# Fitting a nanobody to an acidic helix on a carrier domain

How does a binder cover greasy side chains when negative charges sit right beside them? Hydrocarbon favors burial, whereas a carboxylate needs water or a polar partner. The target here, a carrier domain-containing protein from Streptomyces, presented both along one helix and a neighboring loop.

Target sequence: MSVTQQSVFGFMRDQLKKTFQIPDDQIEPTTTFGELELDSLALAELAVLLGEELGVTVTEDGITAETTLAEFAGEVEALVAPARAAQ

Starting nanobody: QLQLVETGGGLVKPGGSLRLSCVVSGFTDSDYVDAWVRQAPGKELEWVSSISEKFNIIYYEDSVKGRFTISTDNAKNTLYLQMSSLKPEDTAVYYCARVLIGLGGRIYWGQGTQVTVSS

The two are predicted to dock like this:
């Protein structure tokens, strides 16, 4: 992963480990949200954490069980850091 | 060929409103996000707002939160920026952009539209 994508992925990984207590060996770029078995409350909490850290607004309807962590992190990275990437 | 064309810029008084439109034509065969980016005279590019319709995720720069709304109309391949409570510091050339994901992060830009907020 690029440094930019790993920054968002890294933040998500940290939150999944610390806040949601998911074992580190279950958190890979190809892991899906369905495999993590996060319920709607947990996803809403993750969305709040992303909003506070990165300024993004996420709705529950935007994430499906088949969405991988890398897919989602890549989209968030593209939303928040395109000016930094263009420098 | 992918083309982005902005319209809707102009002169507006402080406190006023303006809606920018960006019509996207051409094919995009990868995931992407769409964005509005502005450049004020003598300043660097500033990322104003971005939207991922795939995941329904929206970003706003702090200085425009609560005043600007980004949206899309997929039936018309159009990206919008509704600007309200405009301030002189919002004066800039506004560009729409499509940021491709998975193709090295390539960015396609429109030509820009001038927004001037002045008494």

The structures were computed rather than measured, so every effect on binding is a prediction. Residues are numbered sequentially along each chain, without an antibody numbering scheme. Each mutant of the nanobody was compared with the parent sequence, meaning the best design up to that point, and its substitutions were kept only where stated.

## CDR1 and CDR2 along the helix

Predicted affinity for the Y32->N, S50->Y mutant fell sharply. Binder S50 had lain against target L79 and hydrogen-bonded to its backbone, while binder Y32 only grazed target E75. The mutant could not be placed reliably. Tyrosine may have crowded position 50, though neither substitution was tested alone.

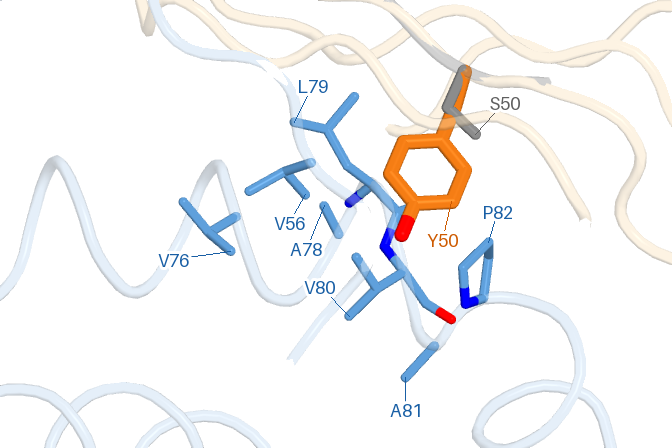
S50->Y overlaid on the parent's pose near target V56, L79 and P82, with the old side chain gray, the new one orange and target residues blue. Here and below, any dashes link polar atoms that lie close in one sampled model; only those that persist from model to model count as bonds in the text.

The mutant combining F55->E, I58->W and I107->L was a far weaker predicted binder, with no dependable pose. Binder F55 had rested on target T67, E71, F72 and E75, so a glutamate there plausibly met repulsion. Binder I58 had paired backbones with target T57, and binder I107 had made no lasting contact.

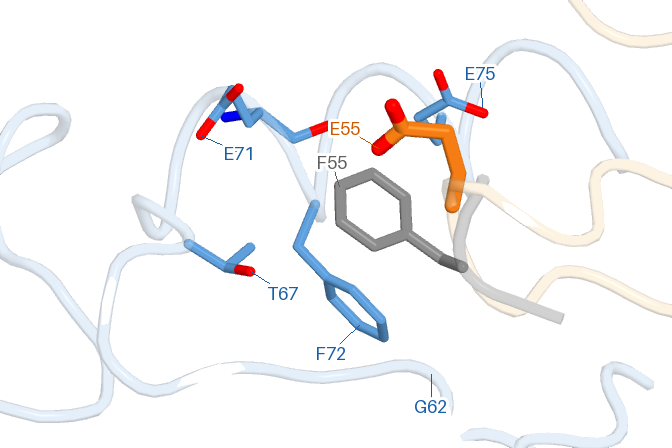
F55->E overlaid on the parent's pose among target T67, E71, F72 and E75.

With Y32->M and S52->N, the nanobody ended up binding worse in the prediction, and its placement was uncertain. Binder Y32 had been peripheral, but S52 had hydrogen-bonded to target E75 and touched target L79, making the serine's loss the likelier cause.

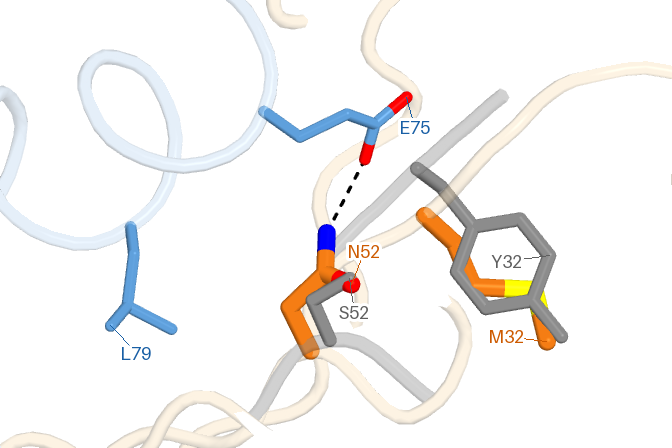
S52->N and Y32->M beside target E75 and L79.

Between S52->M and the parent sequence, the predicted advantage went heavily to the parent. This single substitution removed the hydroxyl that bonded to target E75, and no convincing pose emerged. Methionine was probably also too long for the space.

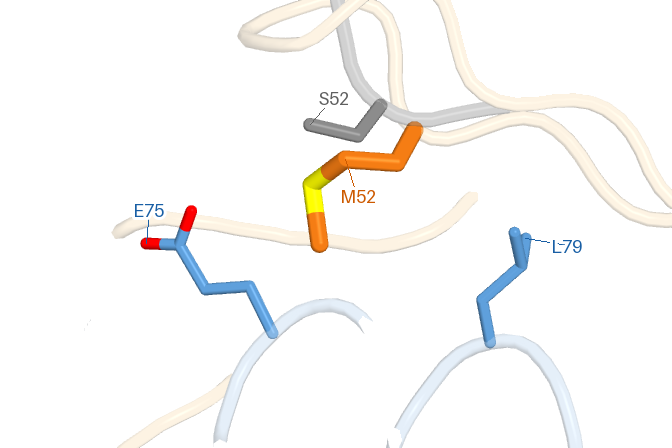
S52->M beside target E75 and L79.

Applied to the parent sequence, D31->N with F55->S was roughly neutral for predicted binding. Binder position 31 no longer held a negative charge near target E71 and E75, but the ring's packing disappeared, as did contacts from binder S52 and K54. Meanwhile, binder N56 gained hydrogen bonds to the backbone of target T59 and G62. Gains and losses may have cancelled.

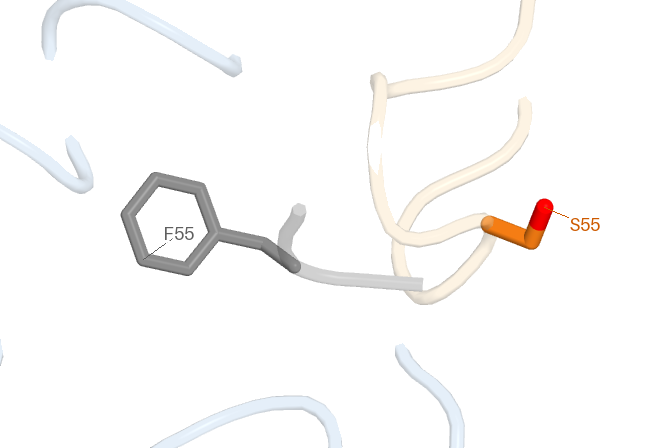
F55->S, with the old binder overlaid on the new pose and no target residue near enough to draw.

## The CDR2 tip and its flanks

Predicted affinity went up with K54->R and N56->K, and both entered the parent sequence. Binder K54 had formed a salt bridge with target E71; arginine packed against that residue and bridged to target E75 as well. Position 56 only skimmed the target loop before and after. Arginine's broad, charged head seemed suited to the paired carboxylates, although the credit could not be divided.

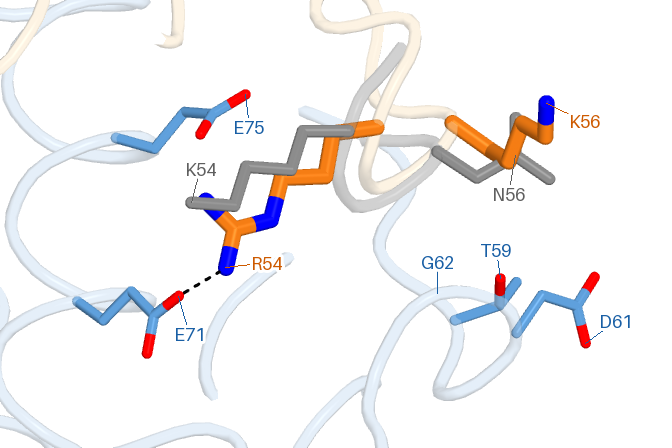
K54->R and N56->K with target D61, E71 and E75.

The E53->S mutant was a weaker predicted binder than its new parent. Neither side chain touched the target consistently, and binder V33 gained packing against target A78, so the contacts did not explain the loss.

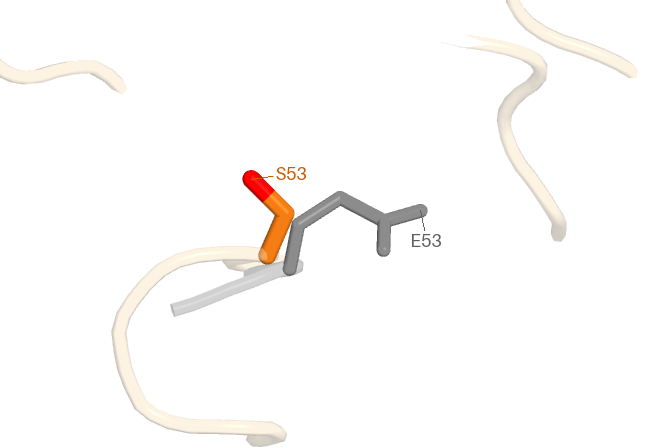
E53->S, with no target residue near enough to draw.

As for R54->Y with F55->R, modeled binding ended up worse. The tyrosine lost the salt bridges to target E71 and E75. Binder R55 bridged to target E75 and hydrogen-bonded to target T67, but gave up the ring's contacts with target I63 and F72. Moving the charge along by one position was apparently a poor trade.

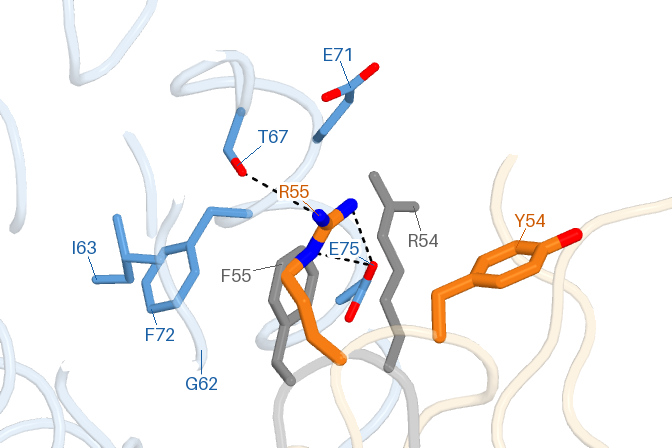
R54->Y and F55->R with target I63, T67, E71, F72 and E75.

Against a mutant carrying S50->Y, I58->L and Y59->G, the parent sequence held a large predicted advantage. Binder I58 had made only glancing contact, but S50 had bonded to the backbone of target L79, and binder Y59 had covered target V56 and L79. Without a trustworthy pose, crowding at 50 and lost packing at 59 remained possibilities.

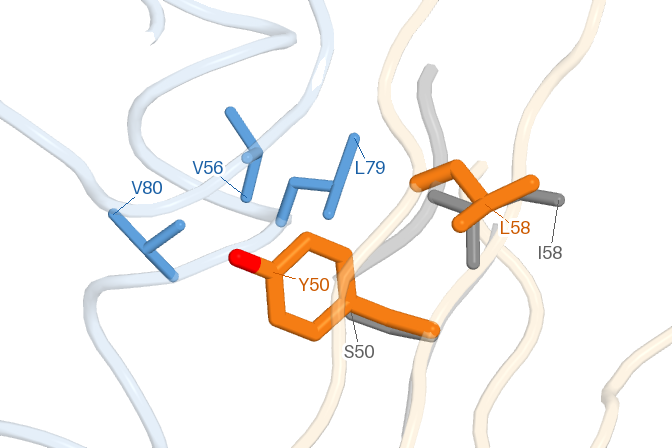
S50->Y and I58->L overlaid on the parent's pose near target V56, L79 and V80.

Together, D29->F, R54->K and K56->N disfavored predicted binding. Binder position 29 made no steady contact either way, and 56 stayed marginal. Lysine at 54 kept the salt bridge to target E71 but lost the one to E75, consistent with arginine being the better partner for this pair.

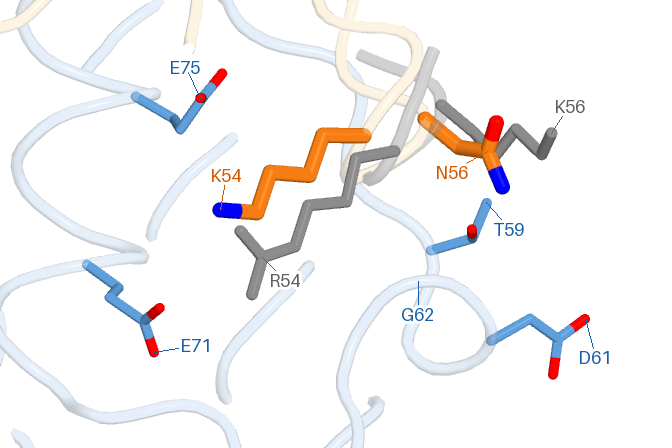
R54->K and K56->N with target D61, E71 and E75.

## The loops around target E75

Predicted affinity rose with I101->P, which was carried forward. In CDR3, isoleucine had only brushed target E75 and A78, whereas proline settled against both and against target G74. Its compact ring probably fitted this shallow stretch of helix better. The gain came even though binder R54 lost its salt bridge to target E75.

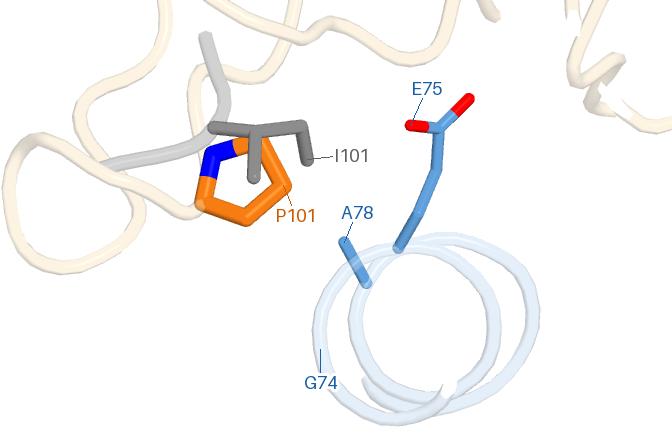
I101->P against target G74, E75 and A78.

The S52->H, K56->H mutant was a much weaker predicted binder and found no reliable placement. Binder S52 had hydrogen-bonded to target E75, and binder K56 had by now come to rest on target D61. A ring may have been too bulky at 52, while histidine would also remove most of the positive charge at 56.

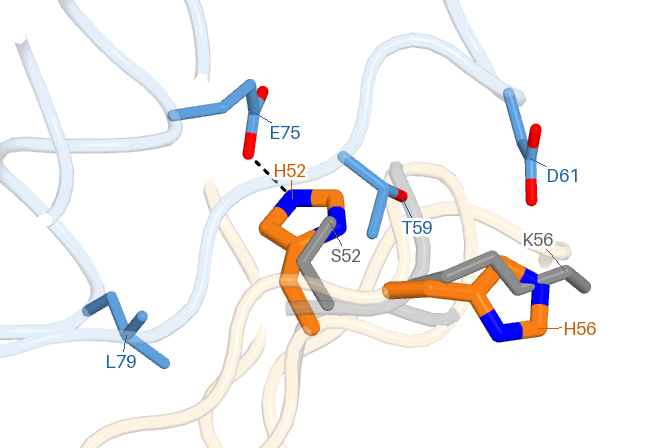
S52->H and K56->H near target D61, E75 and L79.

With S30->T, D31->S and G102->D, predicted binding ended up better, and all three joined the parent sequence. Binder D31 had sat close to the like charges of target E71 and E75; serine instead hydrogen-bonded to E75, and binder R54 regained its bridge to that glutamate. Binder positions 30 and 102 had no persistent contacts before or after. Trading repulsion for a hydrogen bond was the likeliest explanation, though it was not isolated.

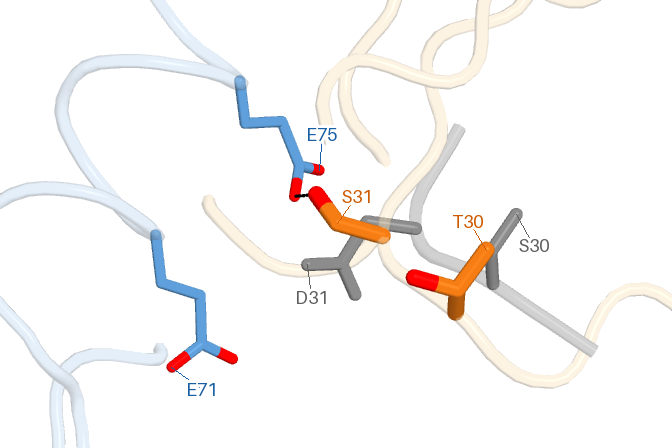
D31->S and S30->T with target E71 and E75.

## CDR2 between the target's helix and loop

Comparing R54->F plus I58->L with the parent sequence, the prediction strongly favored the parent. Phenylalanine lost the salt bridges to target E71 and E75 and hardly reached the surface, while binder F55 slipped off target G62 and I63. A backbone hydrogen bond from binder L58 to target T57 evidently did not compensate.

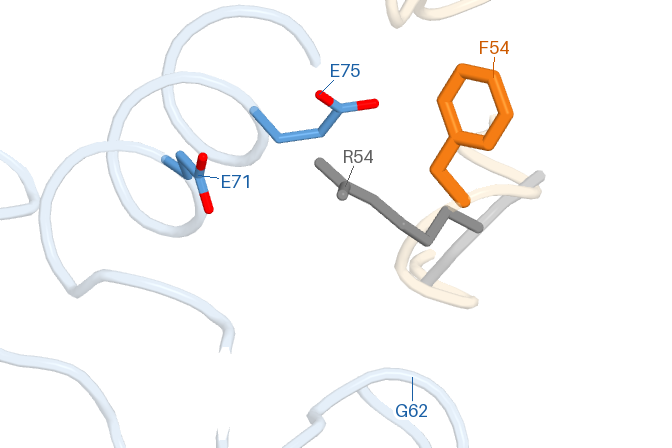
R54->F near target G62, E71 and E75.

Introducing S50->V and I57->D strongly disfavored predicted binding and left the pose unresolved. Valine lacked the hydroxyl that serine offered to the backbone of target L79. Binder I57 had nestled among target V56, V58 and L79, where burying an aspartate would probably be costly.

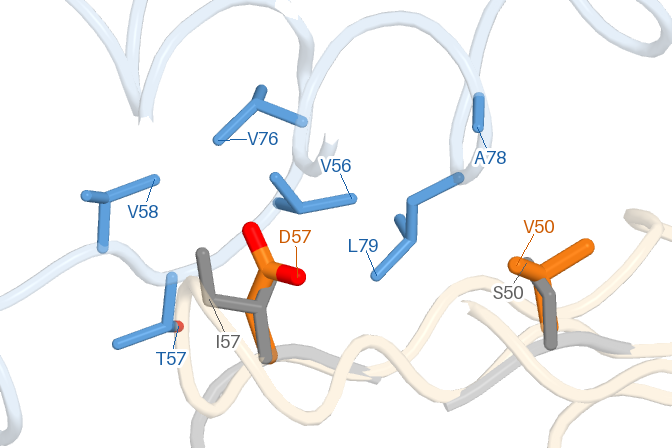
I57->D and S50->V overlaid on the parent's pose near target V56, V58 and L79.

Predicted affinity dropped steeply for the F55->R, K56->N, I58->Y mutant. Polar contacts were plentiful: binder R55 bridged to target E71 and E75, binder N56 bonded to target T59, and binder Y58 paired backbones with target T57. However, position 55 left target I63 and F72, position 56 left target D61, and binder I57 left target V56. The lost packing may have mattered more.

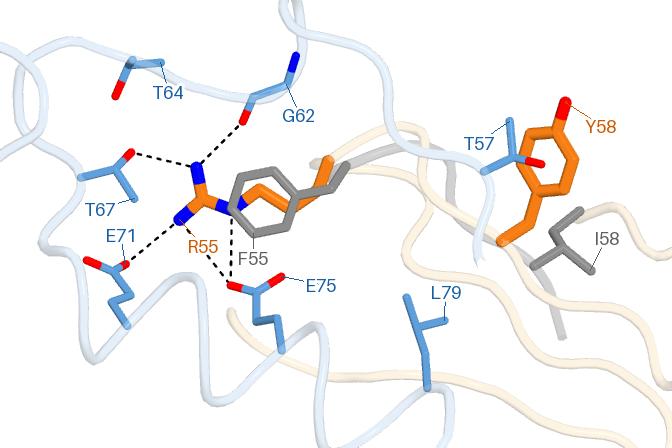
F55->R and I58->Y with target T57, T67, E71 and E75.

The S52->E, I58->L mutant was a far poorer predicted binder, without a credible pose. Binder I58 had scarcely touched the target, whereas glutamate at 52 replaced a hydrogen-bond partner of target E75 with a longer, like-charged side chain. Crowding and repulsion were both plausible.

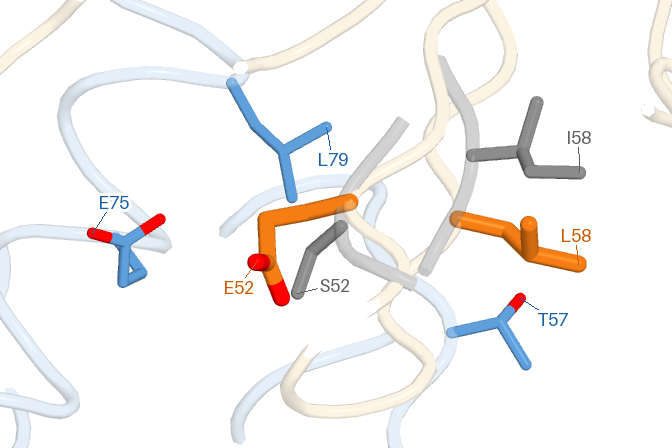
S52->E and I58->L near target T57, E75 and L79.

As for S50->R, S52->K and I58->L, modeled binding ended up much worse. Binder R50 still bonded to the backbone of target L79, binder K52 bridged to target E75, and binder L58 paired with target T57. But the pose shifted, costing binder S31 its hydrogen bond and R54 its packing on target E71. The long side chains may have displaced the nanobody.

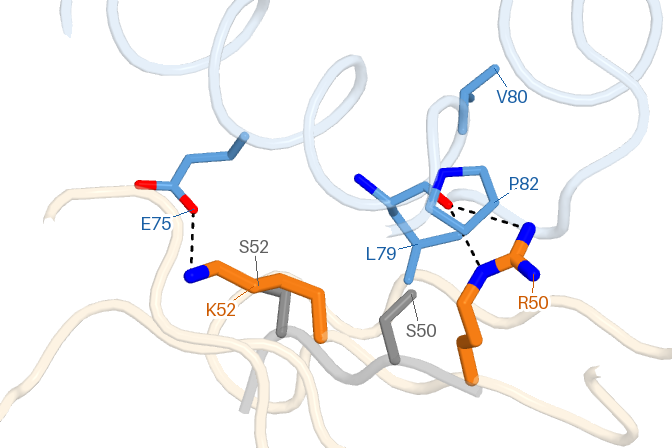
S52->K and S50->R with target E75, L79, V80 and P82.

## The interface as a whole

The best design carried S30->T, D31->S, K54->R, N56->K, I101->P and G102->D, and its predicted binding was far better than that of the starting nanobody.

Final sequence: QLQLVETGGGLVKPGGSLRLSCVVSGFTDTSYVDAWVRQAPGKELEWVSSISERFKIIYYEDSVKGRFTISTDNAKNTLYLQMSSLKPEDTAVYYCARVLPDLGGRIYWGQGTQVTVSS

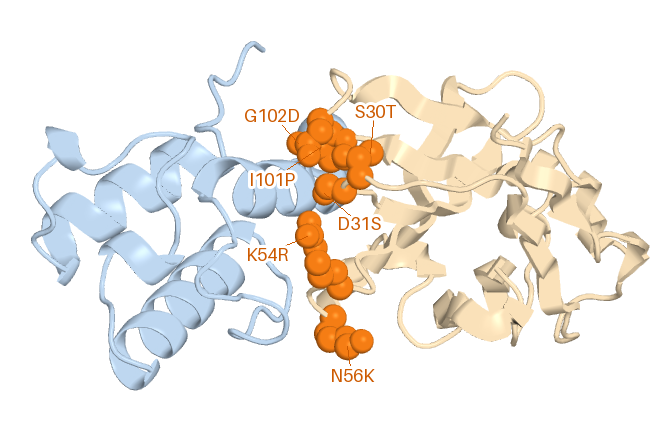
The final complex, with the target pale blue, the binder pale orange and side chains that differ from the start as orange spheres.

The predictions favored surrounding target E71 and E75 with complementary partners: arginine at binder position 54 to bridge both, and serines at 31 and 52 to hydrogen-bond to E75. They also favored keeping serine at binder position 50, against the backbone of target L79.

Around that polar center, they favored close nonpolar packing. Binder P101 fitted against target G74 and A78, binder I57 and Y59 covered target V56 and L79, and binder F55 reached target I63 and F72, although one mutant lost that ring at no net cost.

The changes to avoid, by these predictions, were larger side chains at binder positions 50 and 52, aromatics at 54, acids at 55 or 57, and serine in place of E53. Most of those warnings came from combined substitutions, so they were less certain than the single-substitution results at 52 and 53. New salt bridges were no guarantee of better predicted binding when existing packing was lost with them.